The surface this binder covers takes in a strand near the target's N terminus and a patch of loop and helix near its C terminus. The target is a putative restriction endonuclease domain-containing protein from an unclassified Streptomyces, and the binder is a nanobody. All structures and binding outcomes here are computed, with no experiment behind them.

Target sequence: MSAPMSYRPDVFRMILEVTSSNWADDTGTKVDAYARADVPVYVIADRHHDEVVIYTDPRAARYRLRRTFKRGTTLPLPDHLGVNIELSVDMLLD

Starting nanobody: EVQLVESGGGLVRAGGSLRLSCAASLRTNSNILNIVGWFRQDPGKEREFVAAISGSGRSTSYPDSVKGRFTISKDNARNAVYLQMNNLKPEDTAVYYCAVLRLRKGGGYLYIYWGQGTQVTVSS

Backbone model:
């Protein structure tokens, strides 16, 4: 007998782009588009620069905060998720 | 569809060990990132992050409270993730949950799937 409650996930609005040469080339255009759509969290796993970039606080079609995290560090997910999750940069670049 | 089944909880004396298992039946392709983790919770408190492992098994993460004592590992052939807990302390007593963090590239959402939990009790 299946356990239906175990497949109802918690859901949070965010976009992750992990790997793409076009994605890296389009970071300026995509960043503005996602801010215009009010996506609260936009995460770039940037394999060209070996780093993770997080954009938050979209207002007036622009993200107001941009943070960069290098390998060997962990990144915090935004507090509005209600769950204290610590993800390593290495895990996202994997 | 994600199905998570935890097992391996129980009662153990301080200094002892337990191995938790999470059978995780995941559908995956190149556009989906799955991260498997363990969390624990005391009644009335927020869930606390305990360990995470990447879909490839190559990267792991732990908070300082368990680093050096707990090890997360993955058996792809069995679709299972394990948490080996050594040198257990009474403060490790909690309900332990397996979770899958799932992100679809360009999908616009993070999904967190939770198991039903397994009780771990560490007596002094």
């Amino acid at each position: 007998m299946s356990a239906p409650m175990s497949y109802r996930p918690d859901v949070f609005r965010m976009i992750l782009e992990v790997t793409s040469s076009n994605w890296a080339d389009d970071t300026g255009t995509k960043v503005d588009a996602y801010a215009r759509a009010d996506v609260p969290v936009y995460v770039i796993a940037d394999r060209h620069h070996d780093e993770v970039v997080i954009y938050t606080d979209p207002r007036a079609a622009r993200y107001r905060l941009r943070r960069t995290f290098k390998r060997g560090t962990t990144l915090p997910l935004p507090d509005h998720l209600g769950v204290n999750i610590e993800l390593s940069v290495d895990m996202l670049l994997d | 569809e994600v199905q998570l089944v935890e097992s391996g909880g129980g009662l153990v004396r301080a200094g002892g060990s337990l191995r938790l298992s999470c059978a995780a039946s995941l559908r995956t392709n190149s556009n989906i990132l799955n991260i498997v983790g363990w969390f624990r919770q005391d009644p009335g408190k927020e869930r606390e992050f305990v360990a995470a492992i990447s879909g490839s098994g190559r990267s792991t993460s732990y908070p300082d409270s368990v680093k050096g004592r707990f090890t997360i590992s993955k058996d792809n052939a069995r679709n299972a993730v394990y948490l080996q807990m050594n040198n257990l302390k009474p403060e490790d007593t909690a309900v332990y949950y397996c979770a899958v963090l799932r992100l679809r590239k360009g999908g616009g959402y993070l999904y967190i799937y939770w198991g039903q939990g397994t009780q771990v009790t560490v007596s002094s």

Numbering runs sequentially along each chain and follows no antibody scheme. At the start, the binder's CDR3 pairs backbone to backbone with target D10, F12 and M14. Its CDR1, CDR2 and framework cover target I85, L87, M91 and D94. Substitutions are always in the binder, and each variant is built on and compared with the best design so far.

After L103V/G108I/Y109I, how well does this binder bind? Far less well, the prediction says. The shorter V103 keeps target L16 but loses M14, while I109 keeps target V11 but loses R13 and the backbone hydrogen bond to M14. New packing of I108 against target I15 apparently cannot compensate, and the starting design stays.

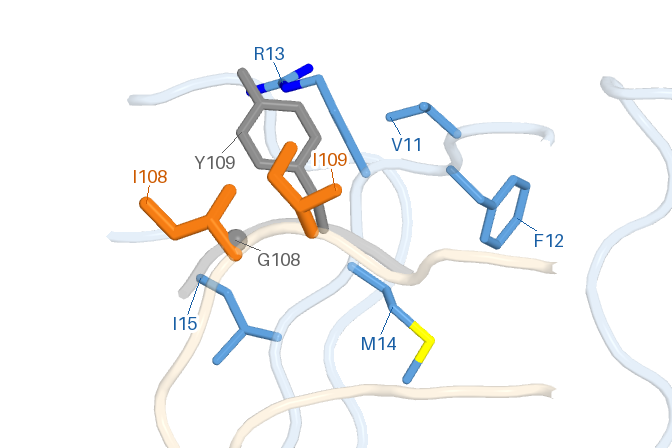
Y109I and G108I near target V11, R13, M14 and I15, with old side chains gray, new ones orange and target residues blue. Each close-up shows one of several predicted models, with close polar atoms joined by dashes; the text counts only contacts that most of the models share.

How would binding shift if the binder took on L101R/L110F? It would likely weaken greatly. R101 trades target I85 for V83, bringing a charge to a hydrophobic patch. F110 loses both packing and backbone pairing with target F12, and the binder shifts position. Either substitution could be responsible, and neither is kept.

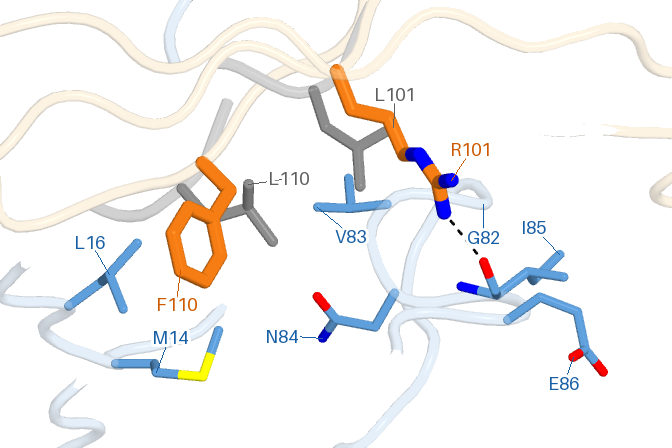
L110F and L101R near target M14, V83 and I85.

Is I53K/K105Y/G106S a better binder, a worse one, or equivalent? It is predicted to be equivalent. Position 53 in CDR2 only grazes target M91, before and after. In CDR3, formerly marginal positions engage: Y105 lies against target L16 and V18, and S106 hydrogen-bonds to L16 and E17. Framework F49 loses target E86, however, and with no net gain the starting design stands.

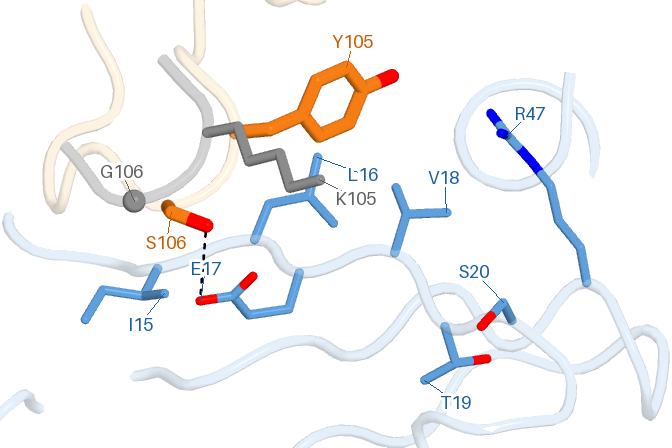
K105Y and G106S near target L16, E17 and V18.

How well does the binder hold on after R58I/Y109P/I112D? Probably far less well. Position 58 stays at the fringe of target D94, but P109 loses steady contact, and D112 gives up target D10 and F12. The binder shifts, and neighboring backbone bonds break too. Proline has no amide hydrogen to donate and aspartate is a poor partner for a phenyl ring, so both may undermine the strand pairing. The variant is dropped.

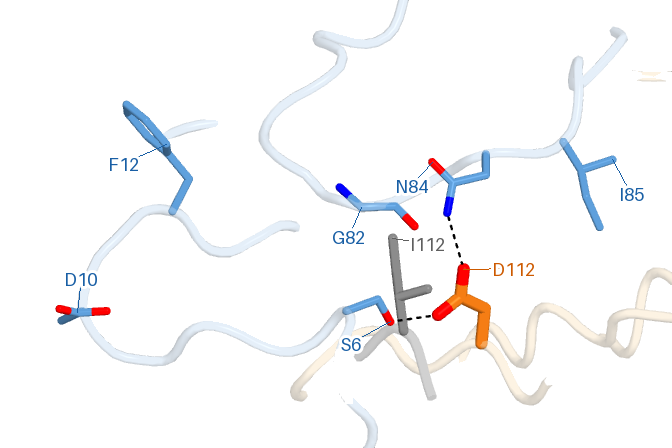
I112D near target D10, F12 and G82.

What would Y109Q/L110Y do to binding? It would likely weaken it sharply, so the pair is set aside. The backbone bonds survive and Y110 still lies against target F12 and M14, while Q109 keeps target V11 but loses R13. So small a change in contacts hardly explains the drop, though losing a ring at 109 or crowding 110 may contribute.

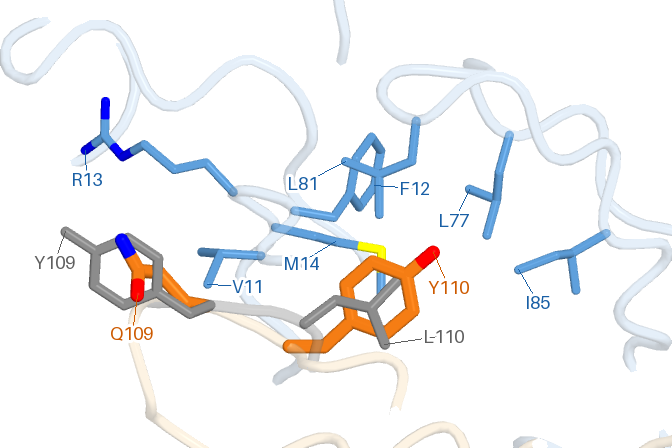
L110Y and Y109Q near target V11, F12, R13 and M14.

Does L101F/G108V make a better, worse or equivalent binder? An equivalent one, as modelled. F101 extends from target I85 to L77 and V83, and V108 adds target I15 while keeping its backbone bond to M14. Both sites seem to tolerate more hydrophobic bulk, but the added packing brings no evident benefit and is not carried forward.

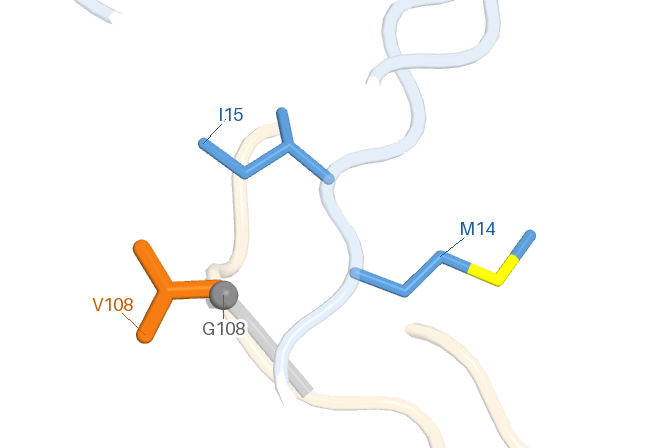
G108V near target M14 and I15.

After S56T/S59Y, how well does it bind? Probably about as well as before. In CDR2, T56 retains the hydroxyl that hydrogen-bonds to target D94. Y59 keeps target D90 and leaves M91, reaching D94 and hydrogen-bonding to R71 instead. The exchange appears even, and the serines stay.

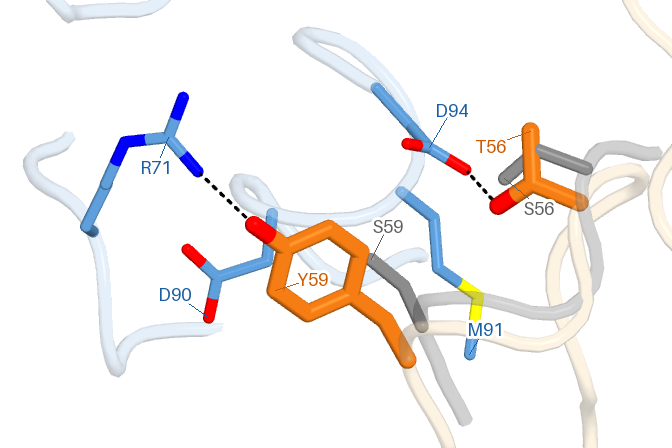
S59Y and S56T near target R71, D90, M91 and D94.

How would binding change with Y109F/L110Q? It would probably strengthen. F109 still lies against target V11 and R13, though its backbone bond to M14 is gone. Q110 keeps leucine's contacts with target F12 and M14 and adds a hydrogen bond to the M14 backbone, which may suit a position beside an exposed strand edge. Binder F39 and I112 also gain target V83, while L101 leaves I85 and L103 leaves M14. This becomes the best design so far.

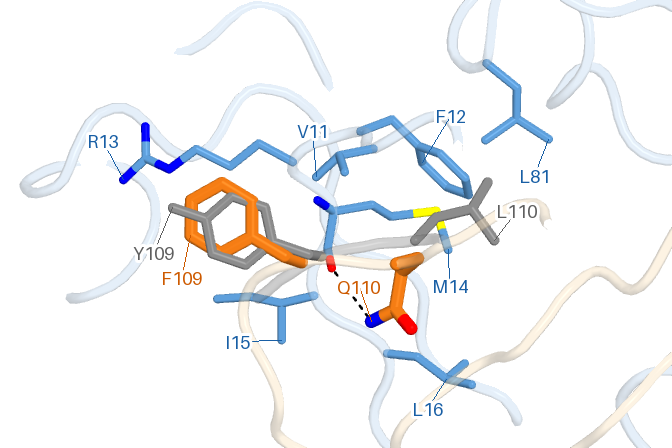
L110Q and Y109F near target V11, F12, R13 and M14.

Is L101I/G108K/F109Y better, worse or equivalent? Equivalent, by prediction. Position 101 moves from target F12 and L87 to I85, K108 keeps glycine's backbone bond to target M14, and Y109 covers target V11 and R13 as phenylalanine does. The packing is mostly rearranged, and the Y109F/L110Q design stays.

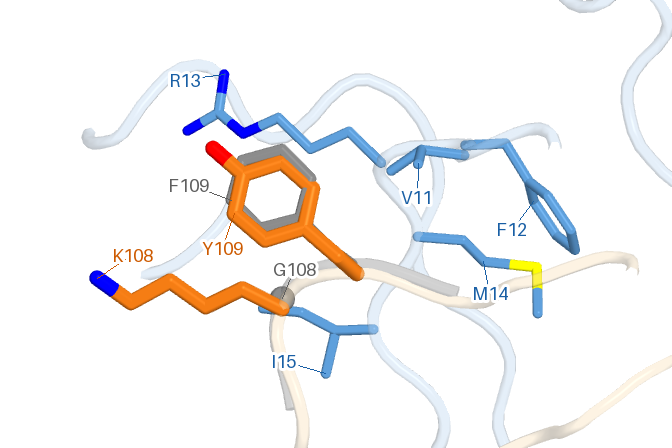
F109Y and G108K near target V11, R13 and M14.

How well does it bind after F109Y/Q110L/I112T? Probably less well, so none of these is kept. Y109 regains its backbone bond to target M14, but leucine at 110 cannot supply glutamine's side-chain hydrogen bond. T112 still pairs with target D10 yet loses F12 and V83, plausibly because threonine is smaller and more polar than isoleucine.

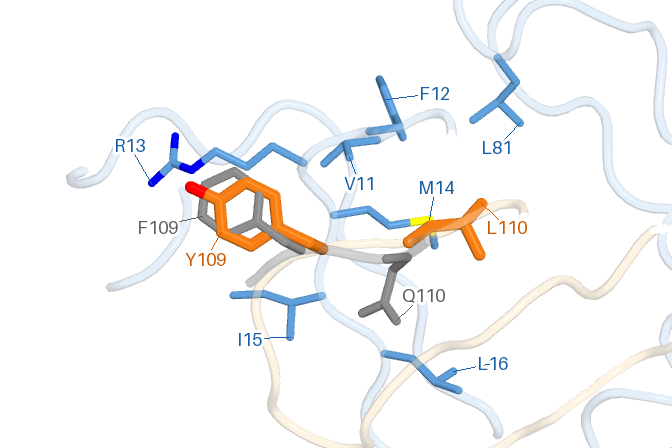
Q110L and F109Y near target V11, F12, R13 and M14.

Would binding shift with R104Y/F109Y? It would probably not. Arginine and tyrosine at 104 both merely brush target L16, and either ring at 109 rests on target V11 and R13. Some packing on target V83 and I85 is lost elsewhere, with no apparent net cost. The best design so far is unchanged.

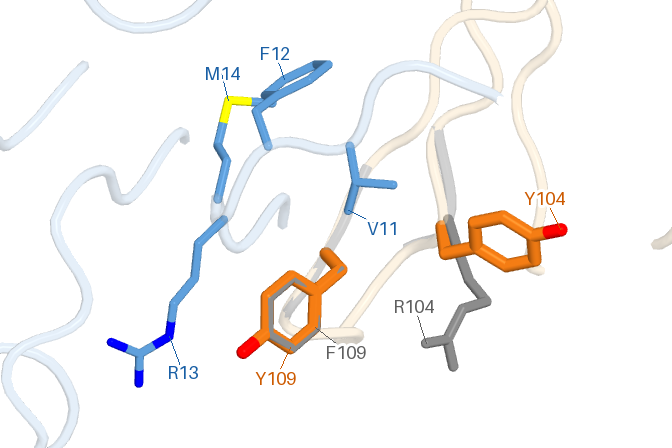
F109Y near target V11 and R13.

Does L101I/F109Y/I112T give a better, worse or equivalent binder? A worse one is predicted, and it is dropped. I101 again trades target F12 and L87 for I85, Y109 regains its backbone bond to target M14, and T112 again loses target F12 and V83. Since L101I and F109Y also appear together in an equivalent variant, suspicion falls on I112T, though it is never tried alone.

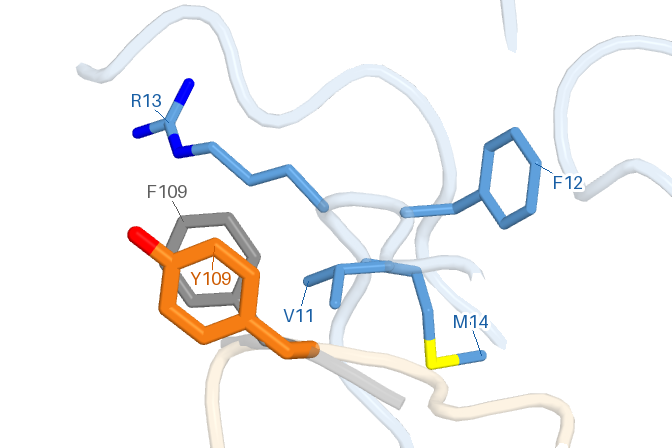
F109Y near target V11, R13 and M14.

After R104Y/G108K/F109Y, how well does this binder bind? Probably better than before, making it the best design so far. Only G108K separates it from the equivalent R104Y/F109Y variant, so lysine seems to help here, although it brings no gain alongside L101I/F109Y. The contacts do not say why: Y104 still skims target L16, K108 keeps the backbone bond to M14, and Y109 stays on V11 and R13.

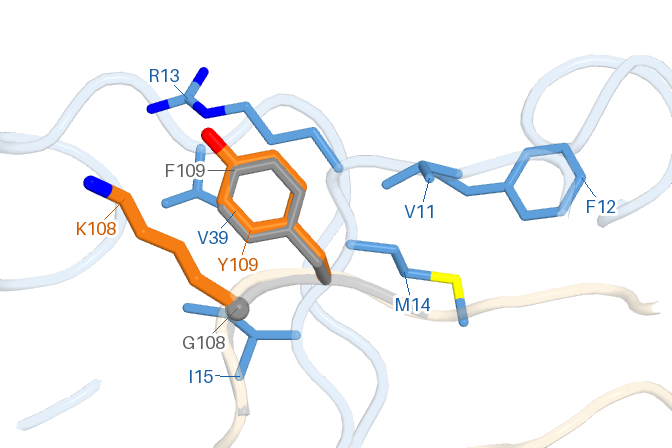
F109Y and G108K near target V11, R13 and M14.

How would binding shift if the binder took on T28I/G55W/Q110G? It would probably strengthen, and all three are carried forward. Positions 28 in CDR1 and 55 in CDR2 have no steady target contact before or after. G110 gives up glutamine's side-chain contacts but pairs through its backbone with both target F12 and M14, while K108 loses its bond to M14. Binder L101 and L103 gain target F12, and L33 gains L92. Removing the side chain may let the strands settle together, though indirect effects from 28 and 55 cannot be excluded.

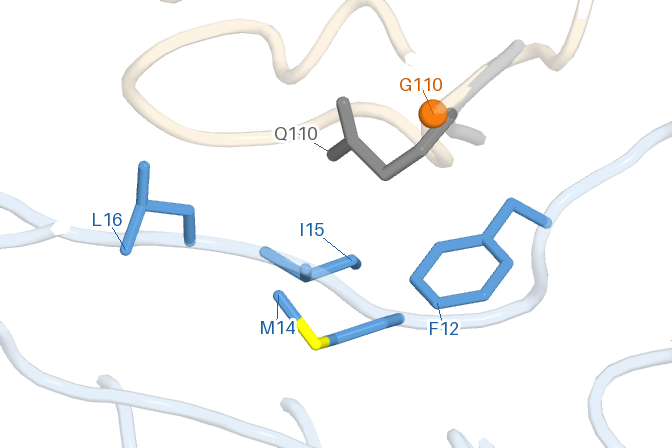
Q110G near target F12 and M14.

Is I35N/G110W/Y111V a better binder, a worse one, or equivalent? A far worse one, by prediction, and it is discarded. No binding arrangement is modelled with confidence, so the new contacts are unknown. The substitutions put a polar residue where I35 covers target L87 and M91, a large ring where G110 meets the target strand, and a small side chain where Y111 covers target P9 and V11. Any could contribute.

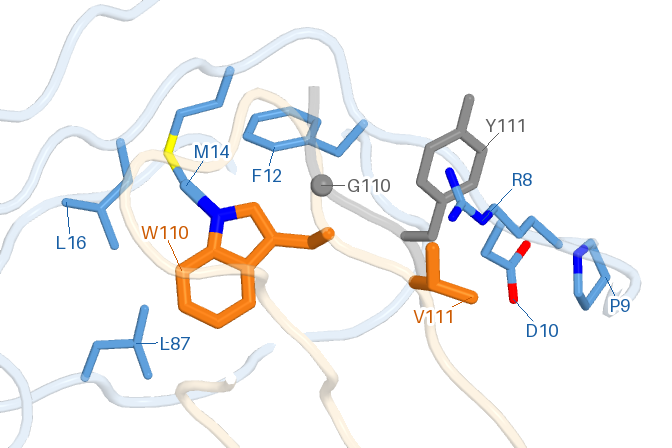
G110W and Y111V near target P9, F12 and M14.

How well does it bind after I35M/R58S/G106A? Probably far less well, so these are not kept. M35 still covers target L87 and M91, and A106 keeps the backbone bond to target L16. S58, however, loses the salt bridge that arginine makes with target D94 in the best design so far, and binder S54 and S56 lose their hydrogen bonds to it too. Loss of this polar cluster is a plausible cause, though not an isolated one.

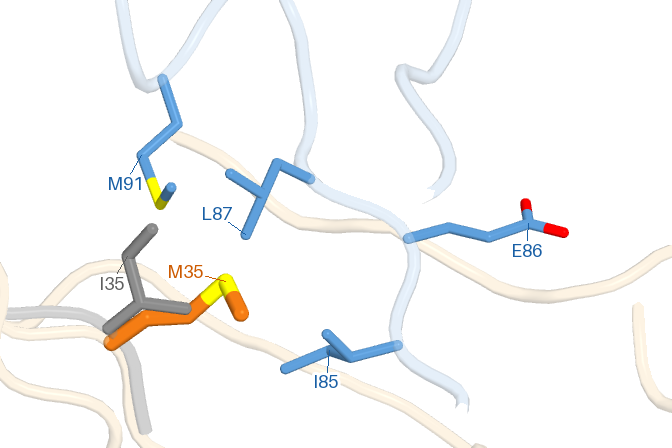
I35M near target L87 and M91.

The best design overall carries T28I/G55W/R104Y/G108K/L110G, with position 109 back at its original tyrosine. It is predicted to bind far better than the start, through a confidently modelled interface.

Final nanobody: EVQLVESGGGLVRAGGSLRLSCAASLRINSNILNIVGWFRQDPGKEREFVAAISWSGRSTSYPDSVKGRFTISKDNARNAVYLQMNNLKPEDTAVYYCAVLRLYKGGKYGYIYWGQGTQVTVSS

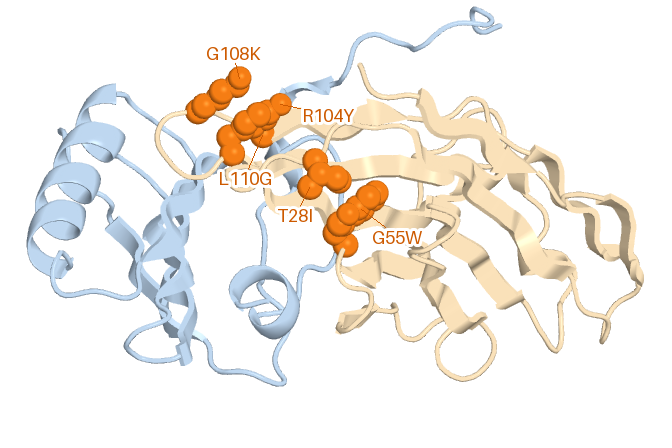
The whole final complex, with the target pale blue, the binder pale orange and side chains that differ from the start as orange spheres.

What does this target want from a binder? The predictions favor a CDR3 whose backbone pairs with target D10, F12, M14 and L16. Along it, they favor aromatic rings at binder 109 and 111, over target P9, V11 and R13, with glycine between them at 110, or else glutamine. Lysine at 108 appears helpful in one setting.

They also favor hydrophobic side chains at binder 101, 103 and 112, over target F12, M14, L16 and V83. Binder I35, F39, F49 and W114 extend that cover across target V83, I85, L87 and M91. At the polar end, the favored arrangement surrounds target D94 with hydroxyls at binder 54 and 56 and arginine at 58.

The predictions argue against non-aromatic residues at 109, aromatic ones at 110, polar or charged ones at 35, 101 or 112, and breaking up the cluster around target D94. Each warning rests on variants with several substitutions, so it marks a likely risk whose individual cost is unknown.